Edits to a minibinder against a Fic family protein

The target was a Fic family protein from Gammaproteobacteria.

Target sequence: VLDGKRVLGLPREIQEVRNAFSAYEVMPEWQPSLRDDLLAAHALLMHGLIDDAGSYRRGGVGIYRGERLLHMAPPANRVPQLMDDLLAWLSRCELHPLIASCVFHFEFEFIHPFAGGNRRMGRLWQTLI

Starting binder sequence: MSREEARALLAEAREVLEKAADYLFREFYPDDDPDSPETAELREELMEEAFKPVFDYLEKELS

Structure prediction before any mutation:
């Protein structure tokens, strides 16, 4: 009962920290332009936090600043193609890595491809690049 | 990397990102007023998020 604070409703914040550590430990093994690696990273980062960890969203999402909705992201049916185009661009990119990482991060957050964790994924992937 | 090279790199990144932003907002939000608070704020937020790690990195390199 008292010995299992994890069992008794471990806060989502603790799960988020553990997931982040797991993702950063595996990060050197990922290639930034590979979709399967992007999805695997999201699965680790959001494990136990959302049902769609490791999968692109199938519904609309909003892009927020704090609690304020700034805009709705592109339609979910566009997400797979938009992400494939972005990753293909990244694989062919001859720009300085810092410039490429900026452009990728901007476009990733614009597309908002996941139901949750987009900001964390964007920062993670920019670090990888 | 020299300070001149870092400044040129930042200027190039900003130019590329401004063009990308213009394209994306026109493609997906063609009917939106670019001056609306929501649209302007979204553009600013995305720019800030993209640039912050690069700016921090270069500041360290030049220190």
């Amino acid at each position: 009962v008292l010995d299992g604070k994890r069992v008794l409703g471990l806060p989502r914040e603790i799960q988020e920290v553990r997931n982040a550590f797991s993702a950063y430990e595996v990060m050197p093994e990922w290639q930034p332009s590979l979709r399967d690696d992007l999805l695997a990273a999201h699965a680790l980062l959001m494990h136990g936090l959302i049902d769609d960890a490791g999968s692109y969203r199938r519904g609309g999402v909003g892009i927020y600043r704090g609690e304020r909705l700034l805009h709705m992201a592109p339609p979910a049916n566009r997400v797979p193609q938009l992400m494939d185009d972005l990753l293909a661009w990244l694989s062919r990119c001859e720009l300085h890595p810092l410039i490429a990482s900026c452009v990728f991060h901007f476009e990733f957050e614009f597309i908002h491809p996941f139901a949750g964790g987009n900001r964390r994924m964007g920062r993670l992937w920019q670090t990888l690049i | 990397m020299s300070r001149e090279e870092a400044r040129a790199l930042l200027a190039e990144a900003r130019e590329v990102l401004e063009k990308a932003a213009d394209y994306l907002f026109r493609e997906f939000y063609p009917d939106d007023d670019p001056d609306s608070p929501e649209t302007a704020e979204l553009r600013e937020e995305l720019m800030e998020e993209a640039f912050k790690p690069v700016f921090d990195y270069l500041e360290k390199e030049l220190s």

None of these binders was made or tested; all structures and binding effects are predictions.

Trial 1. The binder took two edits, Tyr23→Arg in its first helix and Val54→Ala in its second. Tyr23 had no stable target contact, while Val54 lay against target Leu98 and Cys102. Predictions placed the pair above the starting design, and it became the baseline. Arg23 formed a salt bridge with target Glu107, Ala54 kept only Leu98, and binder Tyr57 loosened from Leu98. The new charge pair may have helped, but neither edit was tried alone.

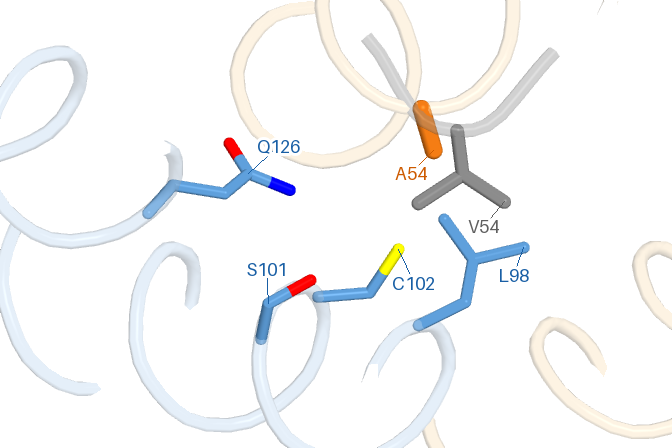
Val54→Ala near target Leu98 and Cys102, with the old side chain gray, the new one orange and target residues blue. In every panel, a dashed line is a polar contact in that particular model; the text goes by what most predictions agree on, which may be fewer bonds.

Trial 2. Glu45→Asp and Glu48→Ile changed the second helix. Both glutamates had formed salt bridges with target Arg65, and Glu45 also reached Arg119 and Leu70. Predicted binding held, and the baseline stayed. Asp45 kept only the Arg65 bridge, and Ile48 made no lasting contact. Binder Glu44 picked up Arg65, while Glu38 and Thr39 met target Leu70 and His71, perhaps compensating.

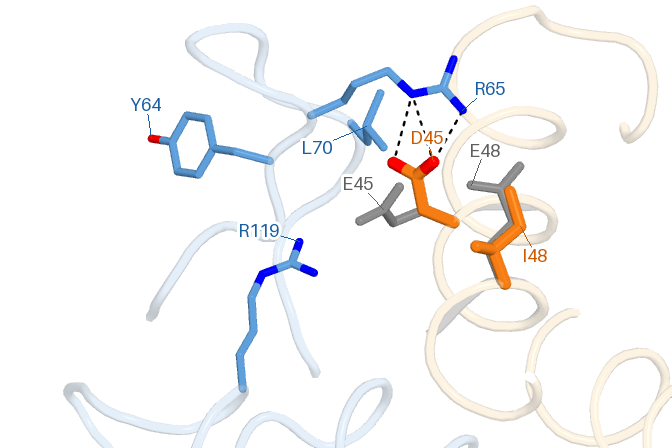
Glu45→Asp and Glu48→Ile beside target Arg65, Leu70 and Arg119.

Trial 3. Glu45→Asp was tried alone, shortening the acid that faced target Arg65, Arg119 and Leu70. In modelled binding, the result was on par with the baseline and was not kept. Asp45 retained both salt bridges and the leucine contact, and binder Glu49 gained a bridge to target Arg123. Either acid seemed to suit this basic patch.

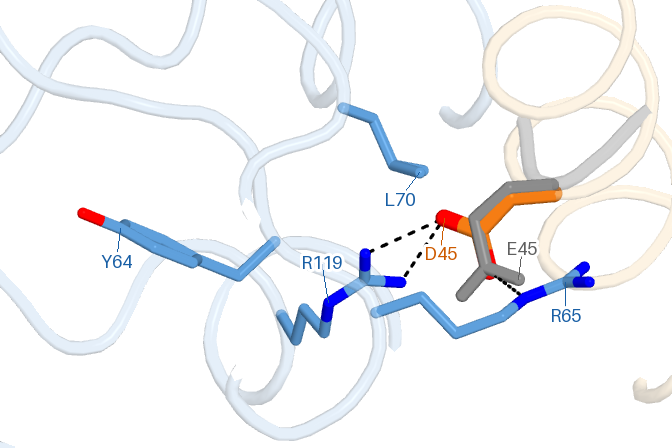
Glu45→Asp with target Arg65, Leu70 and Arg119.

Trial 4. Tyr57→Lys replaced a ring late in the second helix that only grazed target Leu98. The prediction put this edit far above the baseline, and it was carried forward. Lys57 had no consistent target contact, and the only gain elsewhere was binder Glu45 settling against target Arg119. The contacts did not explain so large a change.

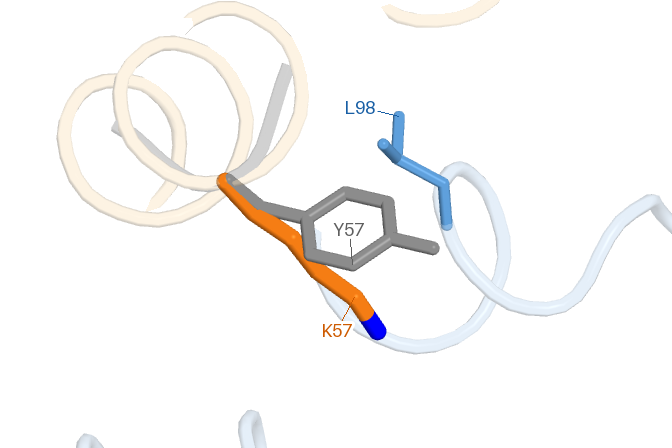
Tyr57→Lys near target Leu98.

Trial 5. Ala20→Ser in the first helix came with Glu49→Ala in the second. Ala20 had brushed target Val103 and Glu107; Glu49 had a salt bridge to target Arg119 and a backbone hydrogen bond to His105. Predicted binding improved, and both edits joined the baseline. Ser20 lay against Glu107 and hydrogen-bonded to it, while Ala49 kept only the backbone bond. A hydroxyl plausibly suited the target's carboxylate better than a methyl, though the credit could not be divided.

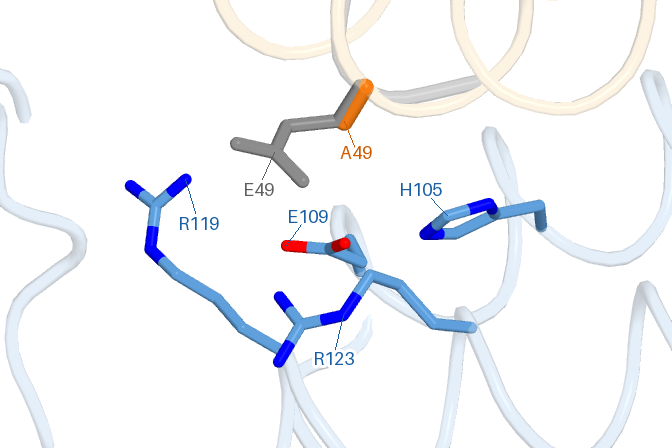
Glu49→Ala with target His105, Glu109, Arg119 and Arg123.

Trial 6. Ser2→Thr altered a residue near the binder's N-terminus with no regular target contact, and Glu38→Ala a second-helix residue that skimmed target Leu70. The pair was predicted to bind about as well as the baseline and was set aside. Thr2 stayed clear, and Ala38 only brushed target Leu70 and His71. Both positions appeared peripheral.

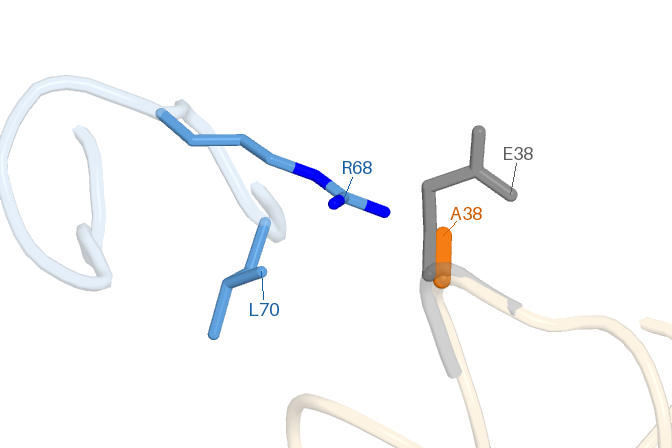
Glu38→Ala near target Arg68 and Leu70.

Trial 7. Ala49→Glu and Ala54→Val restored two starting residues in the second helix. Ala49 had bonded through its backbone to target His105, and Ala54 had touched Leu98. Modelling placed the pair below the baseline, which stood. Glu49 regained target Arg119, Val54 regained Cys102, and binder Phe51 and Lys57 met Cys102 and Leu98. The added contacts left the decline unexplained, but at least one alanine seemed preferable.

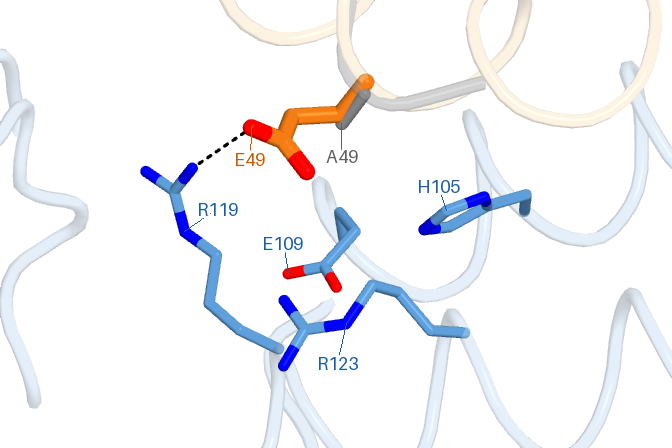
Ala49→Glu with target His105, Glu109, Arg119 and Arg123.

Trial 8. Met47→Ile changed a second-helix residue resting on target Phe106. Expected binding held, so methionine stayed. Ile47 covered the same ring; binder Ser20 also reached it, while Leu17 lost target Val103. Either hydrophobic side chain apparently served here.

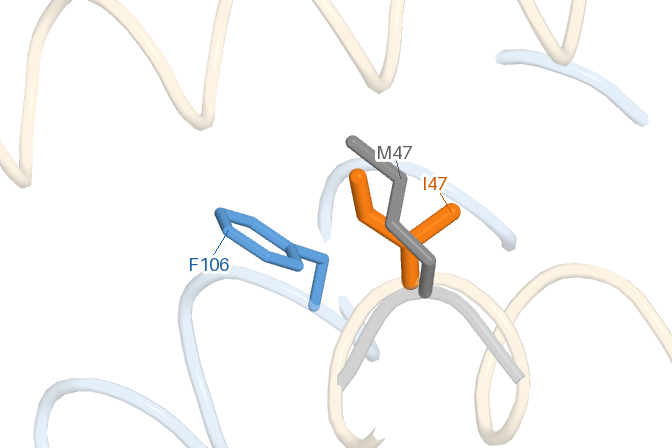
Met47→Ile against target Phe106.

Trial 9. Arg23→Pro in the first helix was paired with Ala49→Leu in the second. Arg23 had bridged to target Glu107, and the backbone of Ala49 had bonded to His105. In predicted binding, the design was far inferior to the baseline and was dropped. Pro23 lost the bridge, and binder Leu24 left target Phe106. Leu49 kept its backbone bond and pressed against target Glu109 and Arg119. Proline may have distorted the helix, though leucine among charges could also have contributed.

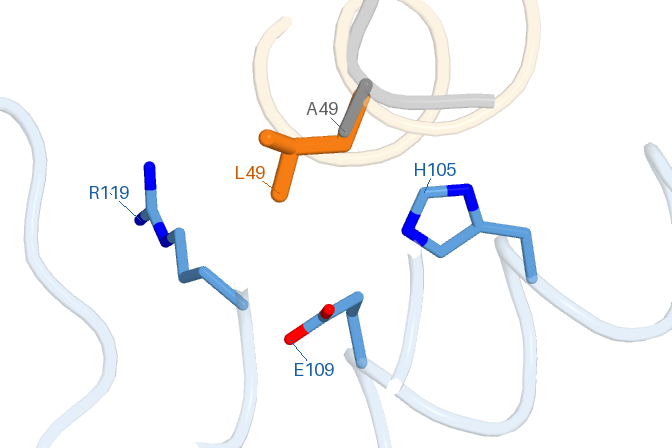
Ala49→Leu with target His105, Glu109 and Arg119.

Trial 10. Glu12→Arg reversed the charge of a first-helix residue lying on target Ile99. The edit came out level with the baseline in the prediction and was not adopted. Arg12 lay on Ile99 too, suggesting that the contact used the side chain's carbon stem and cared little about its charge.

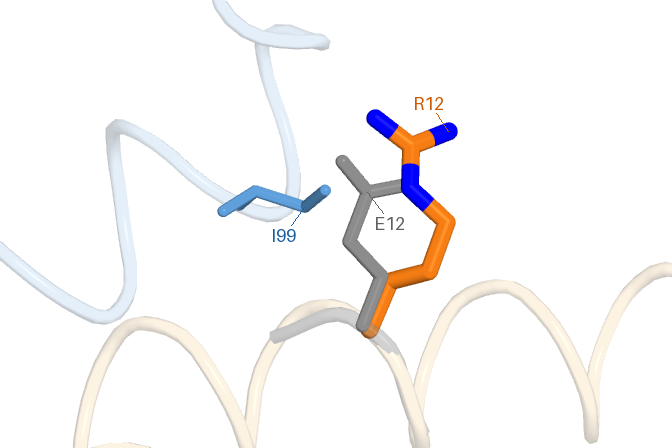
Glu12→Arg beside target Ile99.

Trial 11. Ala13→Leu and Glu45→Trp enlarged a residue in each helix. Ala13 had touched target Ile99, and Glu45 had lain on Leu70 and bridged Arg65 and Arg119. Predicted binding worsened sharply, and both edits were discarded. Leu13 added target Cys102, but binder Leu17 and Ala50 lost it, and Pro53 left target Gln126. Trp45 spread over target Ile63, Leu70, Glu109 and Arg119 without salt bridges. Lost charge pairing, crowding or both could have been responsible.

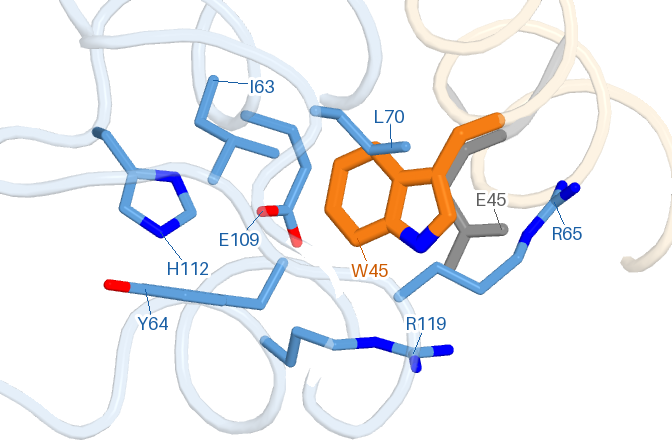
Glu45→Trp among target Ile63, Arg65, Leu70, Glu109 and Arg119.

Trial 12. Glu27→Thr in the first helix accompanied Ala50→Met in the second. Glu27 had bridged to target Arg78; Ala50 had nestled against Cys102, His105 and Phe106, with a backbone hydrogen bond to Gln126. The modelled binding was far inferior to that of the baseline, which remained. Thr27 lost the bridge, and the binder shifted, placing Met50 on target Phe106, Glu109 and Phe110. Binder Phe25 and Tyr29 came off Phe110. Methionine may not have fitted the alanine's niche, although the edits were not separated.

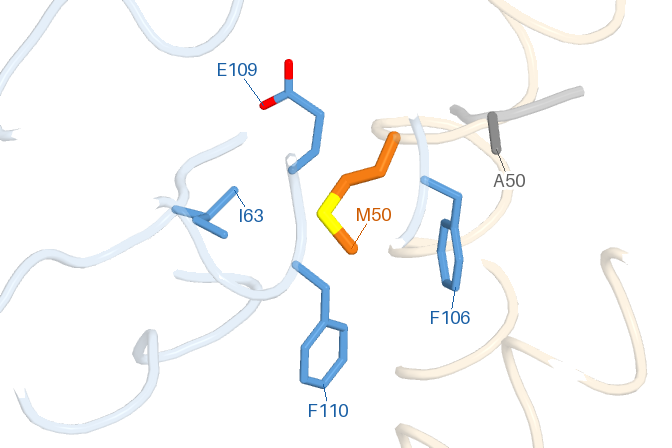
Ala50→Met near target Phe106, Glu109 and Phe110, with the earlier binder overlaid on the new pose.

Trial 13. Leu46→Ile changed a second-helix residue seated against target Phe106, Glu109 and Phe110. Predictions placed it below the baseline, so leucine stayed. Ile46 touched the same residues, leaving no obvious cause. Its branch next to the backbone may have suited the helix or the aromatic surface less well.

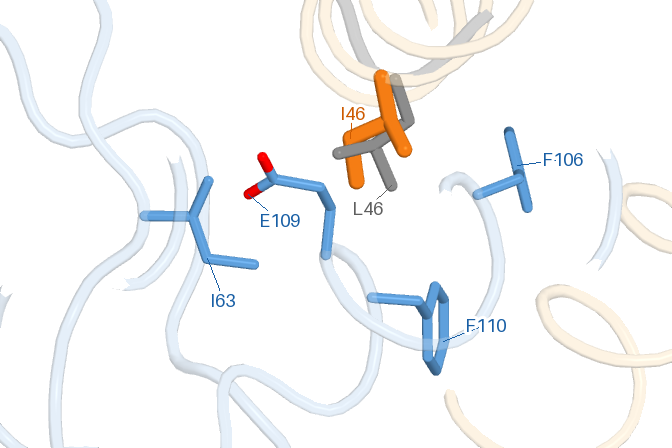
Leu46→Ile with target Ile63, Phe106, Glu109 and Phe110.

Trial 14. Ala13→Phe and Leu46→Tyr put a ring into each helix. Ala13 had faced target Ile99, and Leu46 had faced Phe106, Glu109 and Phe110. Predicted binding fell steeply, and the pair was rejected. No reliable binding arrangement emerged, so new contacts could not be assigned. Either ring may have been too large for its site.

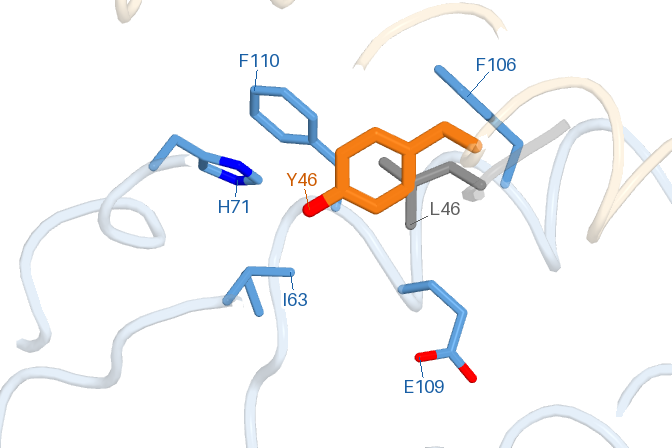
Leu46→Tyr with target Ile63, His71, Phe106, Glu109 and Phe110.

Trial 15. Ala21→Ile enlarged a first-helix residue touching target Phe106. The edit was expected to bind far less well than the baseline and was not kept. Ile21 still touched Phe106, and no other contact changed. A plausible inference was that this spot had little room for a bulky, branched side chain.

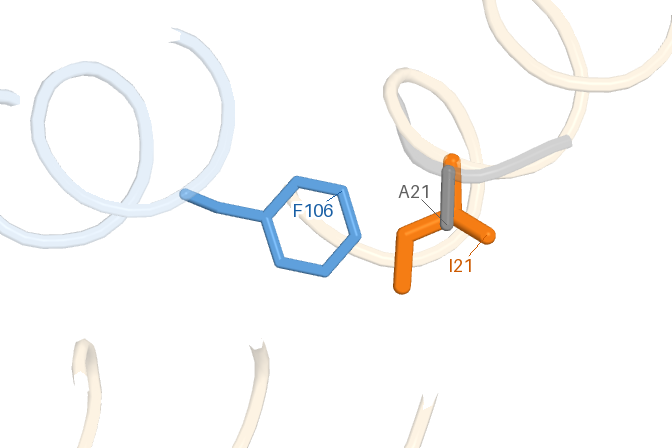
Ala21→Ile against target Phe106.

Trial 16. Phe28→Asp replaced a ring at the end of the first helix that lay among target Pro74, Arg78, Leu82 and Phe110. Modelling put it below the baseline, and phenylalanine was retained. Asp28 still touched Phe110 and formed a salt bridge with Arg78, but binder Glu27 lost its own bridge there. The edit seemed to give up hydrophobic cover merely to exchange one charge pair for another.

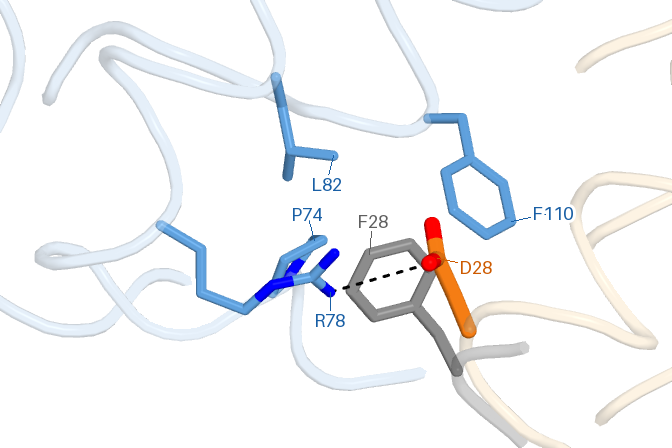
Phe28→Asp among target Pro74, Arg78, Leu82 and Phe110.

Trial 17. Phe25→Thr in the first helix was combined with Leu46→Ile in the second. Both old residues had rested on target Phe110, and Leu46 also on Phe106 and Glu109. Predicted binding worsened greatly, and the baseline stood. Ile46 kept those contacts, but Thr25 scarcely reached Phe110. Since Leu46→Ile alone had cost less, losing the ring at position 25 probably added to the decline.

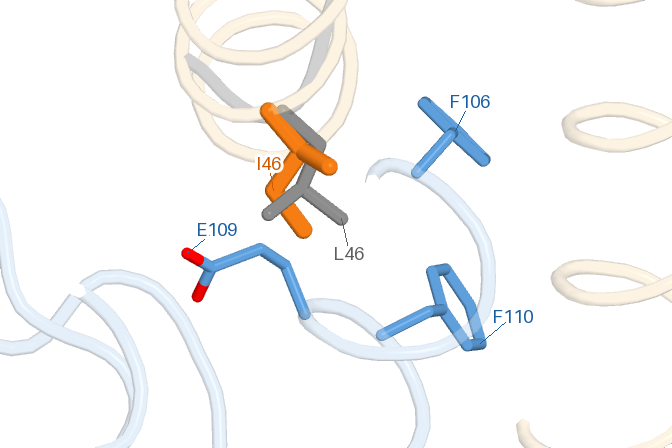
Leu46→Ile with target Phe106, Glu109 and Phe110.

Trial 18. Glu41→Trp and Leu42→Gly changed neighbors in the second helix. Glu41 had bridged target Arg65 and Arg68 and touched Leu70, while Leu42 had covered Ile63, Leu70 and His71. In computed binding, the pair was far inferior to the baseline and was dropped. Trp41 only leaned on Arg68, and Gly42 hardly met Leu70. Binder Asp32 lost its hydrogen bond to His71, and Glu45 its bridge to target Arg119. The hold on the target's strands had apparently loosened, through either edit or both.

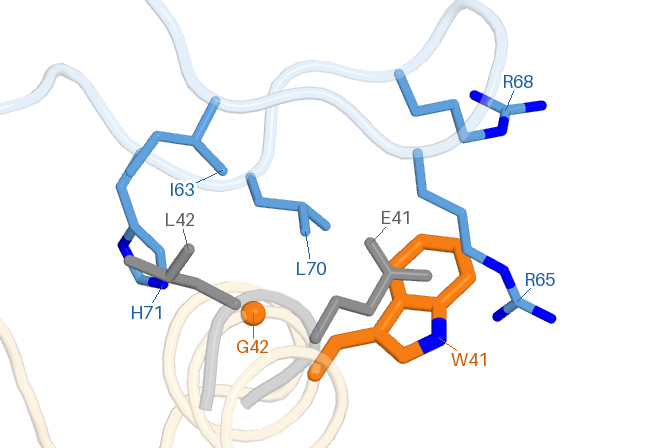
Glu41→Trp and Leu42→Gly with target Ile63, Arg65, Arg68, Leu70 and His71.

Trial 19. Ala21→Val in the first helix came with Pro53→Thr in the second, at positions touching target Phe106 and Gln126 respectively. The prediction placed the pair below the baseline, and it was not adopted. Both new residues kept those partners, and binder Lys57 reached target Leu98 and Gln126. However, binder Leu17, Ala49 and Ala50 lost target Cys102, His105 and Phe106 respectively. Crowding at position 21 would agree with the isoleucine result, though Thr53 could have shared the blame.

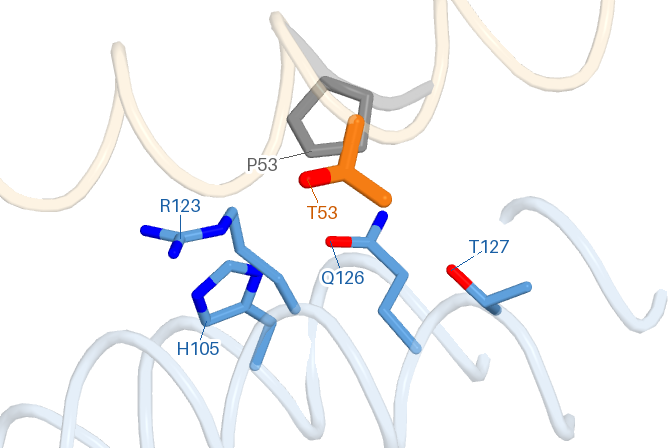
Pro53→Thr near target His105, Arg123, Gln126 and Thr127.

The best design was the baseline reached in trial 5, carrying Ala20→Ser, Tyr23→Arg, Glu49→Ala, Val54→Ala and Tyr57→Lys. It had a confidently modelled interface and was predicted to bind far better than the start.

Final binder sequence: MSREEARALLAEAREVLEKSADRLFREFYPDDDPDSPETAELREELMEAAFKPAFDKLEKELS

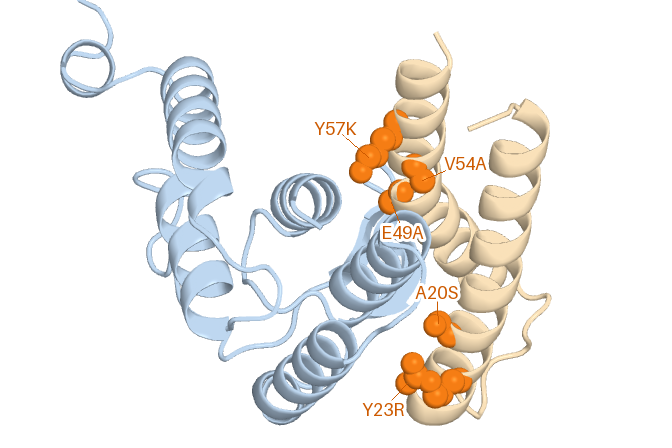
The whole final complex, with the target pale blue, the binder pale orange and side chains that differ from the start as orange spheres.

The predictions favored a close hydrophobic fit along the target's helical surface from Leu98 to Phe110. Binder Leu9, Ala13, Val16 and Leu17 covered one end, and Leu24, Phe25, Phe28, Leu46 and Met47 surrounded target Phe106 and Phe110. Rings were preferred at binder positions 25 and 28, leucine at 46 and alanine at 21. On evidence from paired edits only, alanine also looked safest at 13, 49, 50 and 54.

Around that core, the favored design offered Ser20 and Arg23 to target Glu107, Glu27 to Arg78, and acids at 41 and 45 to the patch of Arg65, Arg68 and Arg119. Binder Tyr29, Asp32 and Leu42 held the strand around target His71. Lysine was strongly favored over tyrosine at binder position 57, for unclear reasons, while 2, 12, 38, 47 and 48 tolerated the edits tried. The predictions argued against bulk at the tight alanine sites and against trading away the aromatic cover. They also disfavored designs with tryptophan in place of the arginine-facing acids, proline at 23 or glycine at 42, although each of those came with another edit.